The target was a signal transducing protein from an unclassified Candidatus Frackibacter, and the sequence used may represent a single domain of it.

Target sequence: MSNNNKSGGYVPIYFTQDEYDAKIVKSCLEAGGFKARIHLDARVGYGIIIDPLDNIKVLVPVNEAEAAVEFLTESELEVD

The site was a largely helical surface, and the binder was a nanobody (VHH) of 122 residues with the starting sequence: QVQLVESGGGSVQPGGSLRLSCVVSGYRFGIKFMGWFRQVPGKGLEWVSGIIGATSSAYYADSVKGRFTISQDNAKNTVYLQMNSLKPEDTAMYYCAALLVDRDTLEIYVYWGKGTQVTVSS

Residues were numbered sequentially along each chain, without an antibody numbering scheme. On the target, the site comprised a helical face running from Tyr20 to Ala31, a helical stretch from Glu70 to Thr73 with the loop that follows it, and the strand residue Tyr14. All structures were predicted, and every statement about binding rested on a computed assessment of their interfaces, with nothing measured.

In the starting model, the binder's framework residues Phe37, Leu45, Trp47 and Trp112 lay along target Tyr20, Lys23, Ile24 and Ser27, while binder Gln39 formed a hydrogen bond to Tyr20. The three complementarity-determining loops covered the adjoining surface. CDR1 placed Lys32 and Phe33 beside target Cys28, CDR2 reached target Ala31, and the aliphatic side chains of CDR3 extended from target Ile24 across to Thr73. Each candidate was made from, and compared with, the best design up to that point, termed the baseline.

The I31Q variant was predicted to bind the target worse than the starting design. Binder Ile31, in CDR1, had made no persistent contact with the target, and the glutamine variant could not be placed with confidence. No lost contact explained the result, although the isoleucine may have helped to hold the loop in shape.

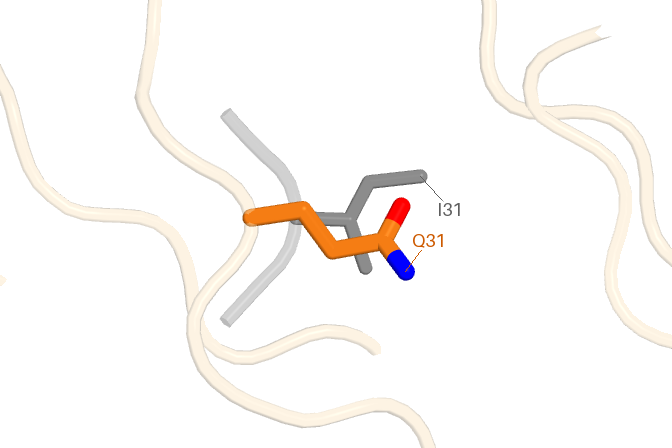
The I31Q mutation, with no target residue near enough to be drawn; close-ups show the old side chain in gray, the new one in orange and target residues in blue. The close-ups each come from a single predicted structure, whose polar contacts are dashed; the text counts only contacts that most of the models share.

Introducing F33W+L99Q into the binder greatly decreased its predicted affinity. Binder Phe33 had rested against target Ile24, Ser27 and Cys28, and Leu99 of CDR3 against Val25 and Cys28, whereas the candidate had no reliable binding geometry. A bulkier ring might have crowded the helix, and a polar amide might have been costly to bury on it, but the two effects could not be separated. Neither mutation was kept.

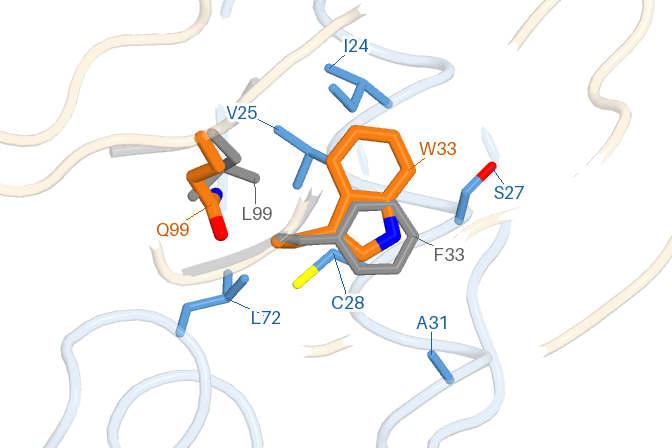
The F33W+L99Q variant laid onto the earlier design's pose, with target Ile24, Val25, Ser27, Cys28, Ala31 and Leu72.

Once V101E was introduced, the nanobody was expected to be a much weaker binder. Val101 of CDR3 had lain against target Thr73, and the model gave no dependable placement for the glutamate. A small hydrophobic contact had been exchanged for a negative charge near an already acidic stretch, so repulsion from target residues such as Glu74 was a plausible cause.

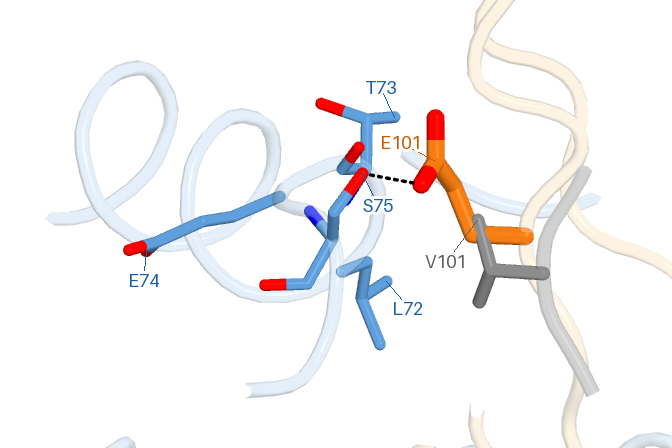
The V101E mutation beside target Leu72, Thr73, Glu74 and Ser75.

The K32E variant was assessed against the baseline, still the starting design, and its predicted binding was judged far worse. Binder Lys32 had contacted target Cys28 and Phe71 and donated a hydrogen bond to the Phe71 backbone. With glutamate, the arrangement of the complex became uncertain. A carboxylate cannot donate that bond, and the reversed charge probably suited the nearby acidic loop poorly.

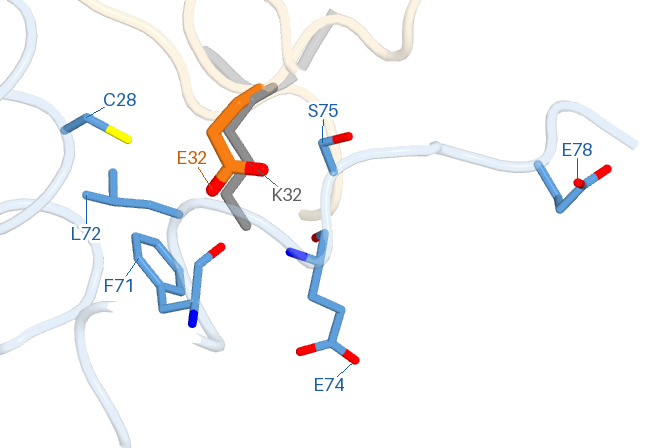
The K32E mutation with target Cys28, Phe71, Leu72, Glu74, Ser75 and Glu78.

Carrying F33H, the modelled complex appeared less stable than the baseline. The contacts of binder Phe33 with target Ile24, Ser27 and Cys28 had no trustworthy counterpart in the new model. Histidine retains a ring but is smaller and more polar, which suggested that this part of the helix preferred a broader hydrophobic face. The mutation was discarded.

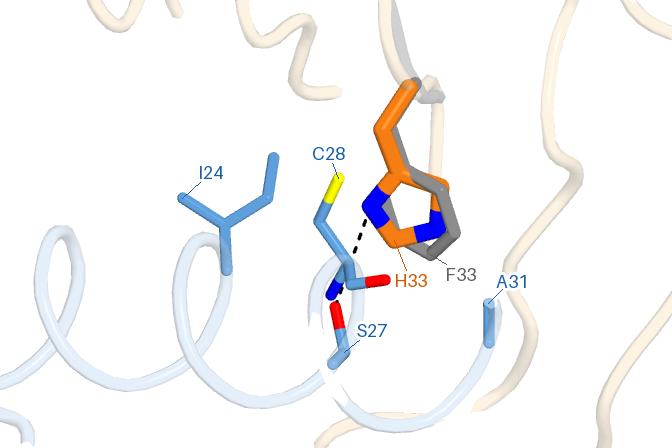
The F33H mutation with target Ile24, Ser27, Cys28 and Ala31.

The G30F candidate gave a loss of predicted affinity and was also set aside. Gly30 of CDR1 had not consistently touched the target, and the position of the variant on the target was poorly defined. The contacts offered no explanation, though the loop may have needed the flexibility of glycine or lacked room for a ring.

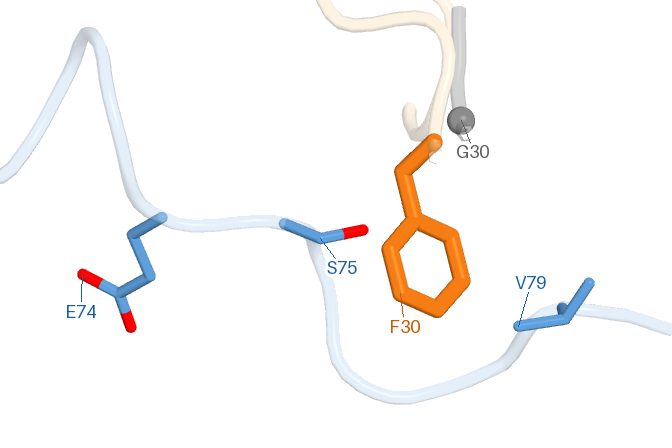
The G30F mutation near target Glu74, Ser75 and Val79.

The L106R variant was predicted to bind the target better, and it became the baseline. Leu106 of CDR3 had simply rested on target Thr73. Arginine preserved that contact, added a hydrogen bond to Thr73 and formed a salt bridge with target Glu70, while binder Arg103 came to lie against target Ser75. The long side chain apparently supplied the packing of leucine while delivering a positive charge to an acidic partner.

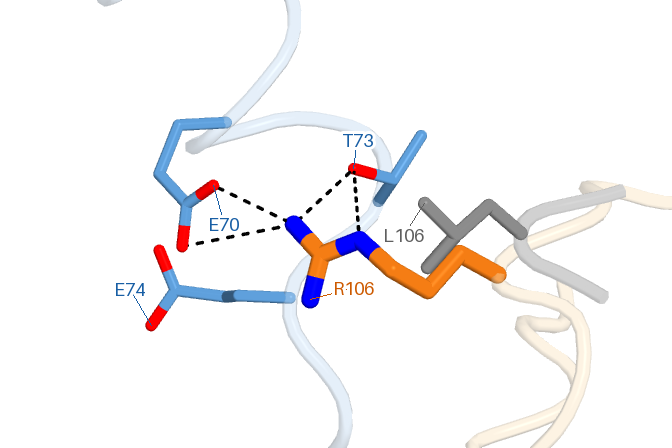
The L106R mutation with target Glu70, Thr73 and Glu74.

Introducing V110L into this baseline increased its computed affinity, and the mutation was carried forward. Val110 of CDR3 had contacted target Asp21 and Ile24, and the longer leucine also reached Val25. Elsewhere, binder Lys32 gained contact with target Leu72, Leu99 with Ile24, and Val101 with Ser75. The benefit may therefore have reflected closer seating of the binder as a whole as much as the additional reach.

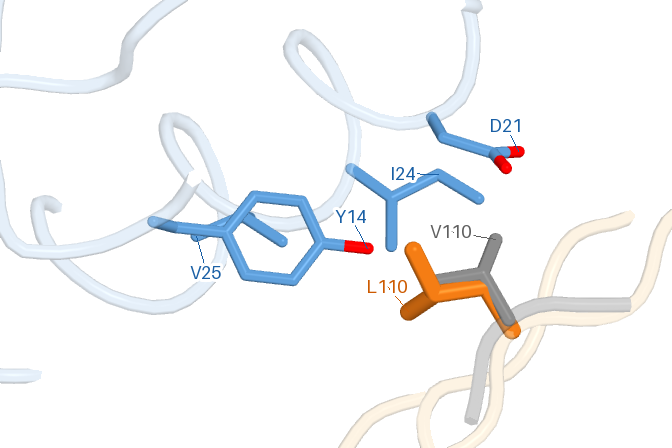
The V110L mutation with target Tyr14, Asp21, Ile24 and Val25.

With F33Y+I52L added, the nanobody became a tighter binder in the prediction, and both mutations entered the baseline. Binder Phe33 had by then covered target Ile24, Ser27, Cys28 and Ala31, and tyrosine retained this footprint while forming a hydrogen bond to Ser27. In CDR2, Leu52 touched target Ala31 just as isoleucine had. The hydrogen bond from binder Gln39 to target Tyr20, which had lapsed since the start, also returned. The added hydroxyl offered an attractive explanation, but neither mutation was tested alone.

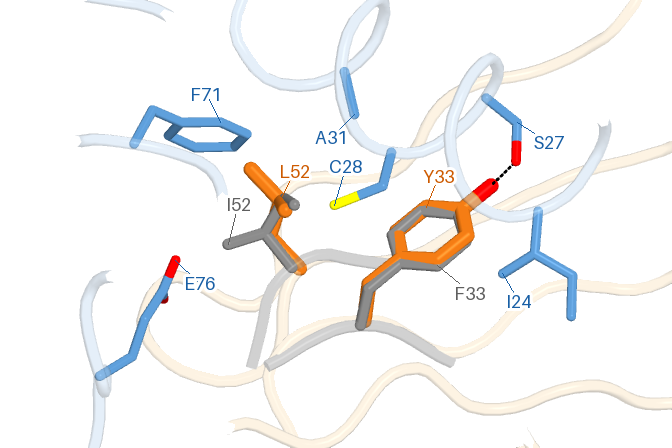
The F33Y+I52L mutations with target Ile24, Ser27, Cys28, Ala31, Phe71 and Glu76.

When Y33I+V101N was compared with the new baseline, its predicted binding was judged far worse. It removed both the ring of binder Tyr33, with its hydrogen bond to target Ser27, and the valine that now lay along target Thr73, Glu74 and Ser75. No convincing complex emerged. Either mutation could have been responsible, since earlier candidates had shown each position to be sensitive.

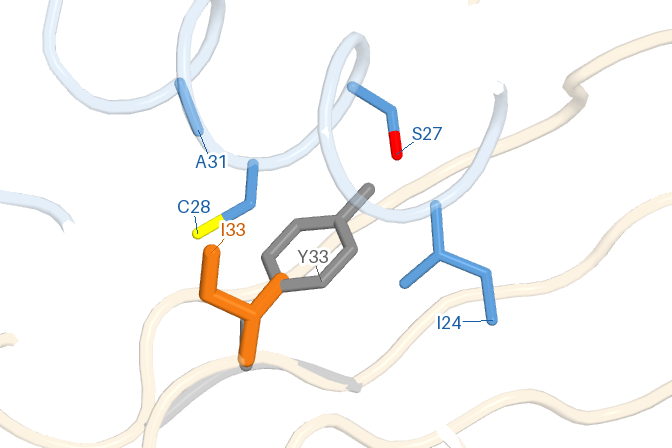
The Y33I mutation, with the variant laid onto the earlier design's pose, beside target Ile24, Ser27, Cys28 and Ala31.

Carrying T55S, the modelled complex appeared about as stable as the baseline, which was retained. Neither threonine nor serine at this CDR2 position made lasting contact with the target, so the missing methyl group presumably had little bearing on the interface.

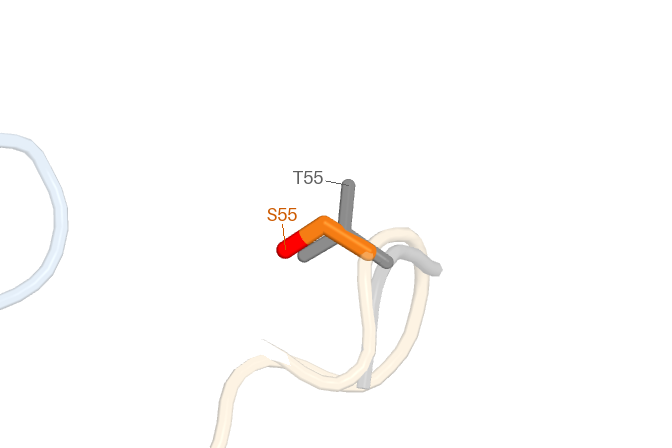
The T55S mutation, with no target residue close enough to be drawn.

For A54V+T55V, predicted affinity was roughly at parity with the baseline, and the pair was not adopted. Binder Ala54 had contacted target Glu76 and made a backbone hydrogen bond to it, whereas valine kept only the contact. Binder position 55 remained disengaged, and Leu52 gained contact with target Phe71. The small losses and gains may have offset one another.

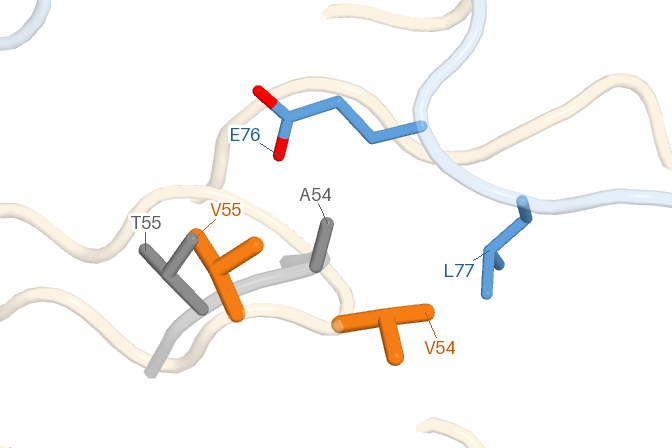
The A54V+T55V mutations near target Glu76 and Leu77.

The Y33F+L99M variant was predicted to bind the target worse. Restoring phenylalanine at binder position 33 removed the hydrogen bond to target Ser27 and the contact with Ile24. Binder Met99 kept the contacts of leucine with target Ile24, Val25 and Cys28 and extended to Leu72. Elsewhere, binder Ile108 lost target Tyr14, although Leu45 gained a backbone hydrogen bond to target Lys23 and Leu52 met Phe71. The result was consistent with a useful role for the tyrosine hydroxyl, but a cost from the more flexible methionine could not be excluded.

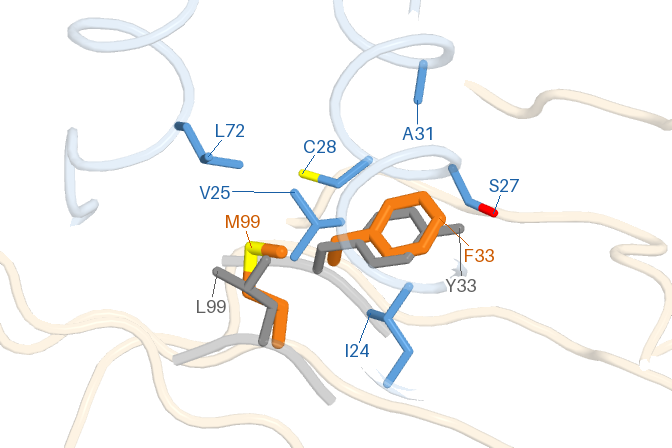
The Y33F+L99M mutations with target Ile24, Val25, Ser27, Cys28, Ala31 and Leu72.

Introducing K32R+Y33F into the same baseline decreased its predicted affinity. In that baseline, binder Lys32 lay against target Cys28, Phe71, Leu72 and Glu76, hydrogen-bonded to the backbones of Phe71 and Glu74, and formed a salt bridge with Glu76. Arginine kept its interactions with Phe71 but moved the salt bridge to Glu74 and no longer reached Cys28 or Leu72. Binder Phe33 again lacked the Ser27 bond and the Ile24 contact, and Ile108 lost target Thr73. Positive charge alone did not reproduce the fit of lysine, although the loss could not be assigned to either mutation.

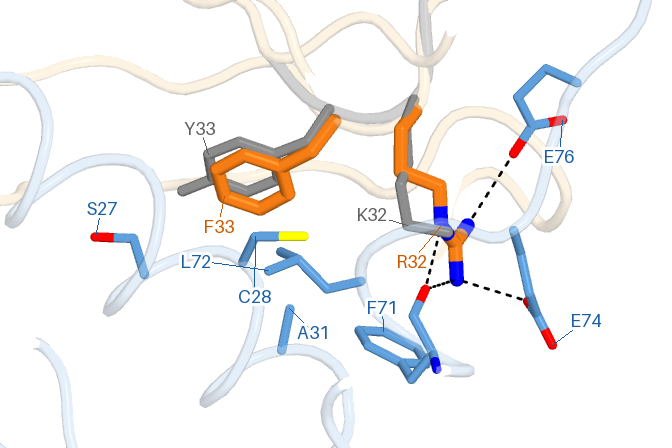
The K32R+Y33F mutations with target Ser27, Cys28, Ala31, Phe71, Leu72, Glu74 and Glu76.

Once T55P+Y111N was introduced, the nanobody was expected to be a weaker binder, and the pair was rejected. Binder position 55 made no regular contact before or after. Tyr111 of CDR3 had only grazed target Ile24, and asparagine did not maintain even that. These minor changes did not account for the outcome, which might have arisen from altered loop conformation at either position.

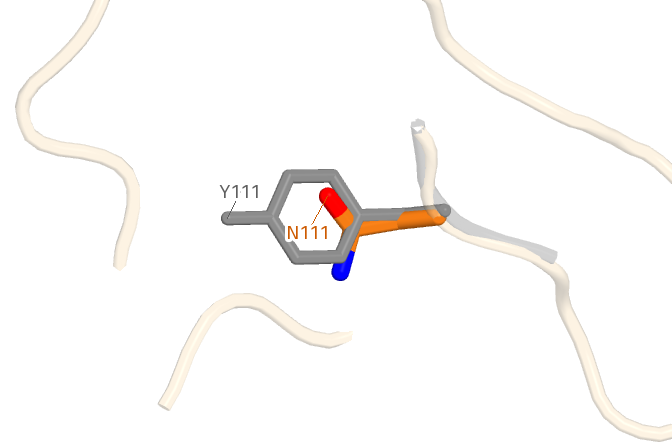
The Y111N mutation, with no target residue near enough to appear.

The K32V variant was assessed against the unchanged baseline, and its computed binding was far worse. Valine only brushed target Cys28, Phe71, Leu72 and Glu74, and it could provide neither the hydrogen bonds of lysine to the target backbone nor the salt bridge with Glu76. CDR3 also suffered, as Val101 lost target Glu74 and Ile108 lost Leu72 and Thr73. Together with K32E, this single mutation suggested that the reach and charge of Lys32 anchored that side of the interface.

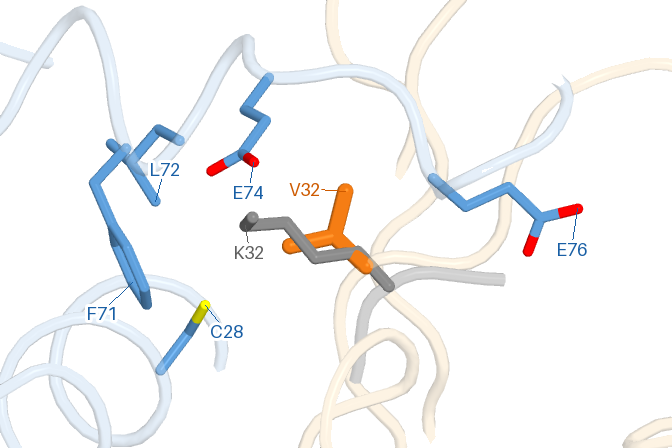
The K32V mutation with target Cys28, Phe71, Leu72, Glu74 and Glu76.

Carrying G53I+L110P, the modelled complex appeared about as stable as the baseline and did not replace it. Binder Gly53 had made marginal contact with target Glu76, which isoleucine did not keep. Pro110 stayed on target Asp21 and Ile24 but gave up the contacts of leucine with Tyr14 and Val25. Binder Lys32 lost its bond to the Glu74 backbone, Gln39 its bond to Tyr20, and Leu99 its contact with Val25, while Leu52 gained Phe71. The contacts did not explain why these losses were tolerated, and the result cautioned against treating target Val25 as essential.

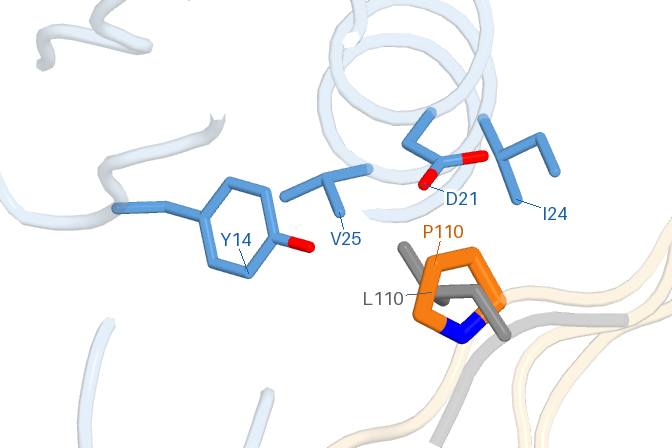
The L110P mutation with target Tyr14, Asp21, Ile24 and Val25.

The Y111K candidate showed a loss of predicted affinity and was not kept. The glancing contact of binder Tyr111 with target Ile24 disappeared, and Lys32 lost target Cys28, although Leu45 gained a backbone hydrogen bond to target Lys23. Because both candidates lacking Tyr111 fared worse, the ring may have acted indirectly, perhaps by supporting CDR3.

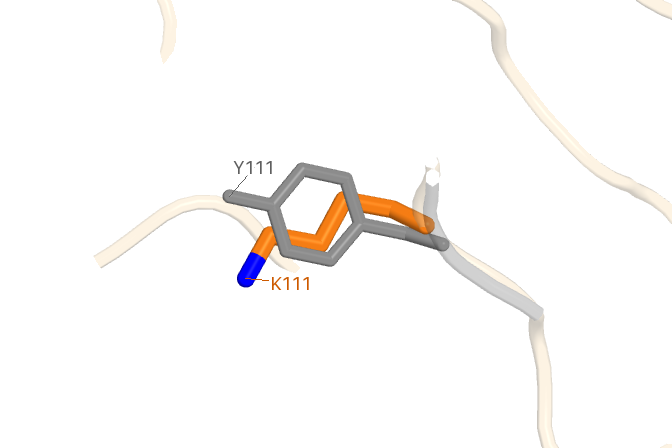
The Y111K mutation, with no target residue within drawing distance.

The Y59K variant was predicted to bind the target about as well as the baseline, which again stood. Tyr59 of CDR2 had contacted target Ala31 and hydrogen-bonded to its backbone. Lysine kept the contact without the bond, and binder Leu52 gained target Phe71. This peripheral hydrogen bond therefore seemed dispensable or readily compensated.

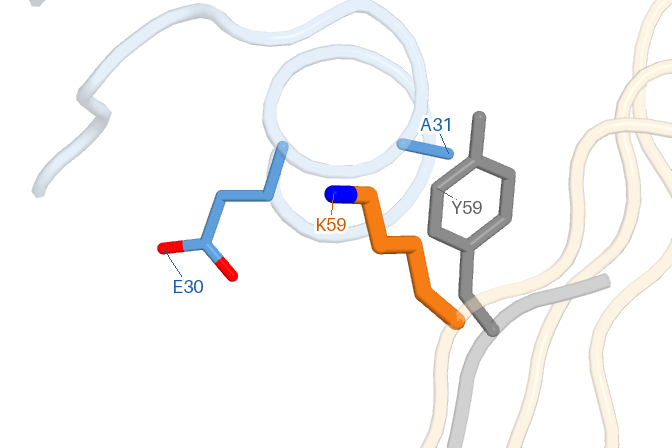
The Y59K mutation beside target Glu30 and Ala31.

The best design overall carried F33Y+I52L+L106R+V110L. Its predicted binding was far better than that of the starting nanobody, and its interface was modelled with confidence.

Final sequence: QVQLVESGGGSVQPGGSLRLSCVVSGYRFGIKYMGWFRQVPGKGLEWVSGILGATSSAYYADSVKGRFTISQDNAKNTVYLQMNSLKPEDTAMYYCAALLVDRDTREIYLYWGKGTQVTVSS

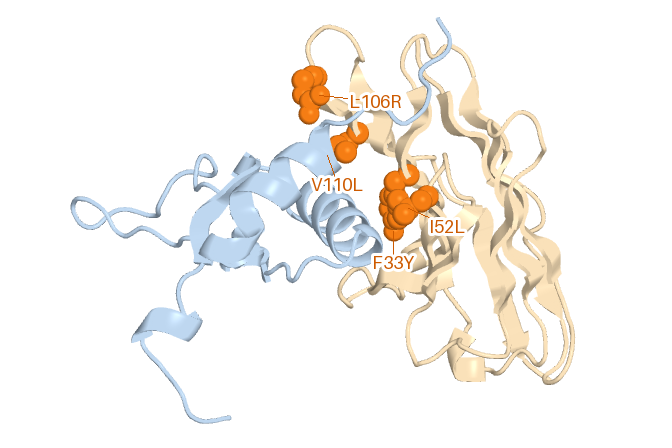
The whole final complex, with the target in pale blue, the binder in pale orange and the side chains changed by F33Y+I52L+L106R+V110L as orange spheres.

Taken together, the predictions favored a binder that covered target Ile24, Val25 and Cys28 with hydrophobic side chains and met the acidic stretch from Glu70 to Glu76 with well-placed positive charges. On the binder, this meant lysine at position 32, able to reach both the target backbone and Glu76, and arginine at 106, paired with target Glu70. Position 33 was best served by a six-membered aromatic ring, with tyrosine bonding to target Ser27 in the best design, where it was accompanied by Leu52. Leucine at 99 and valine at 101 supplied aliphatic packing, and leucine was preferred to valine at 110, although proline was tolerated there alongside G53I. The framework contacts around target Tyr20 and Lys23 were never tested by mutation.

The predictions disfavored acidic residues at binder positions 32 and 101, a short side chain at 32, and histidine at 33. Tryptophan or isoleucine at 33, glutamine or methionine at 99, asparagine at 101 and arginine at 32 appeared only in unfavorable pairs. Replacing Gly30, Ile31 or Tyr111 was also costly despite their having little or no contact with the target, whereas CDR2 positions 53, 54, 55 and 59 accepted several substitutions with neither a predicted gain nor a predicted loss.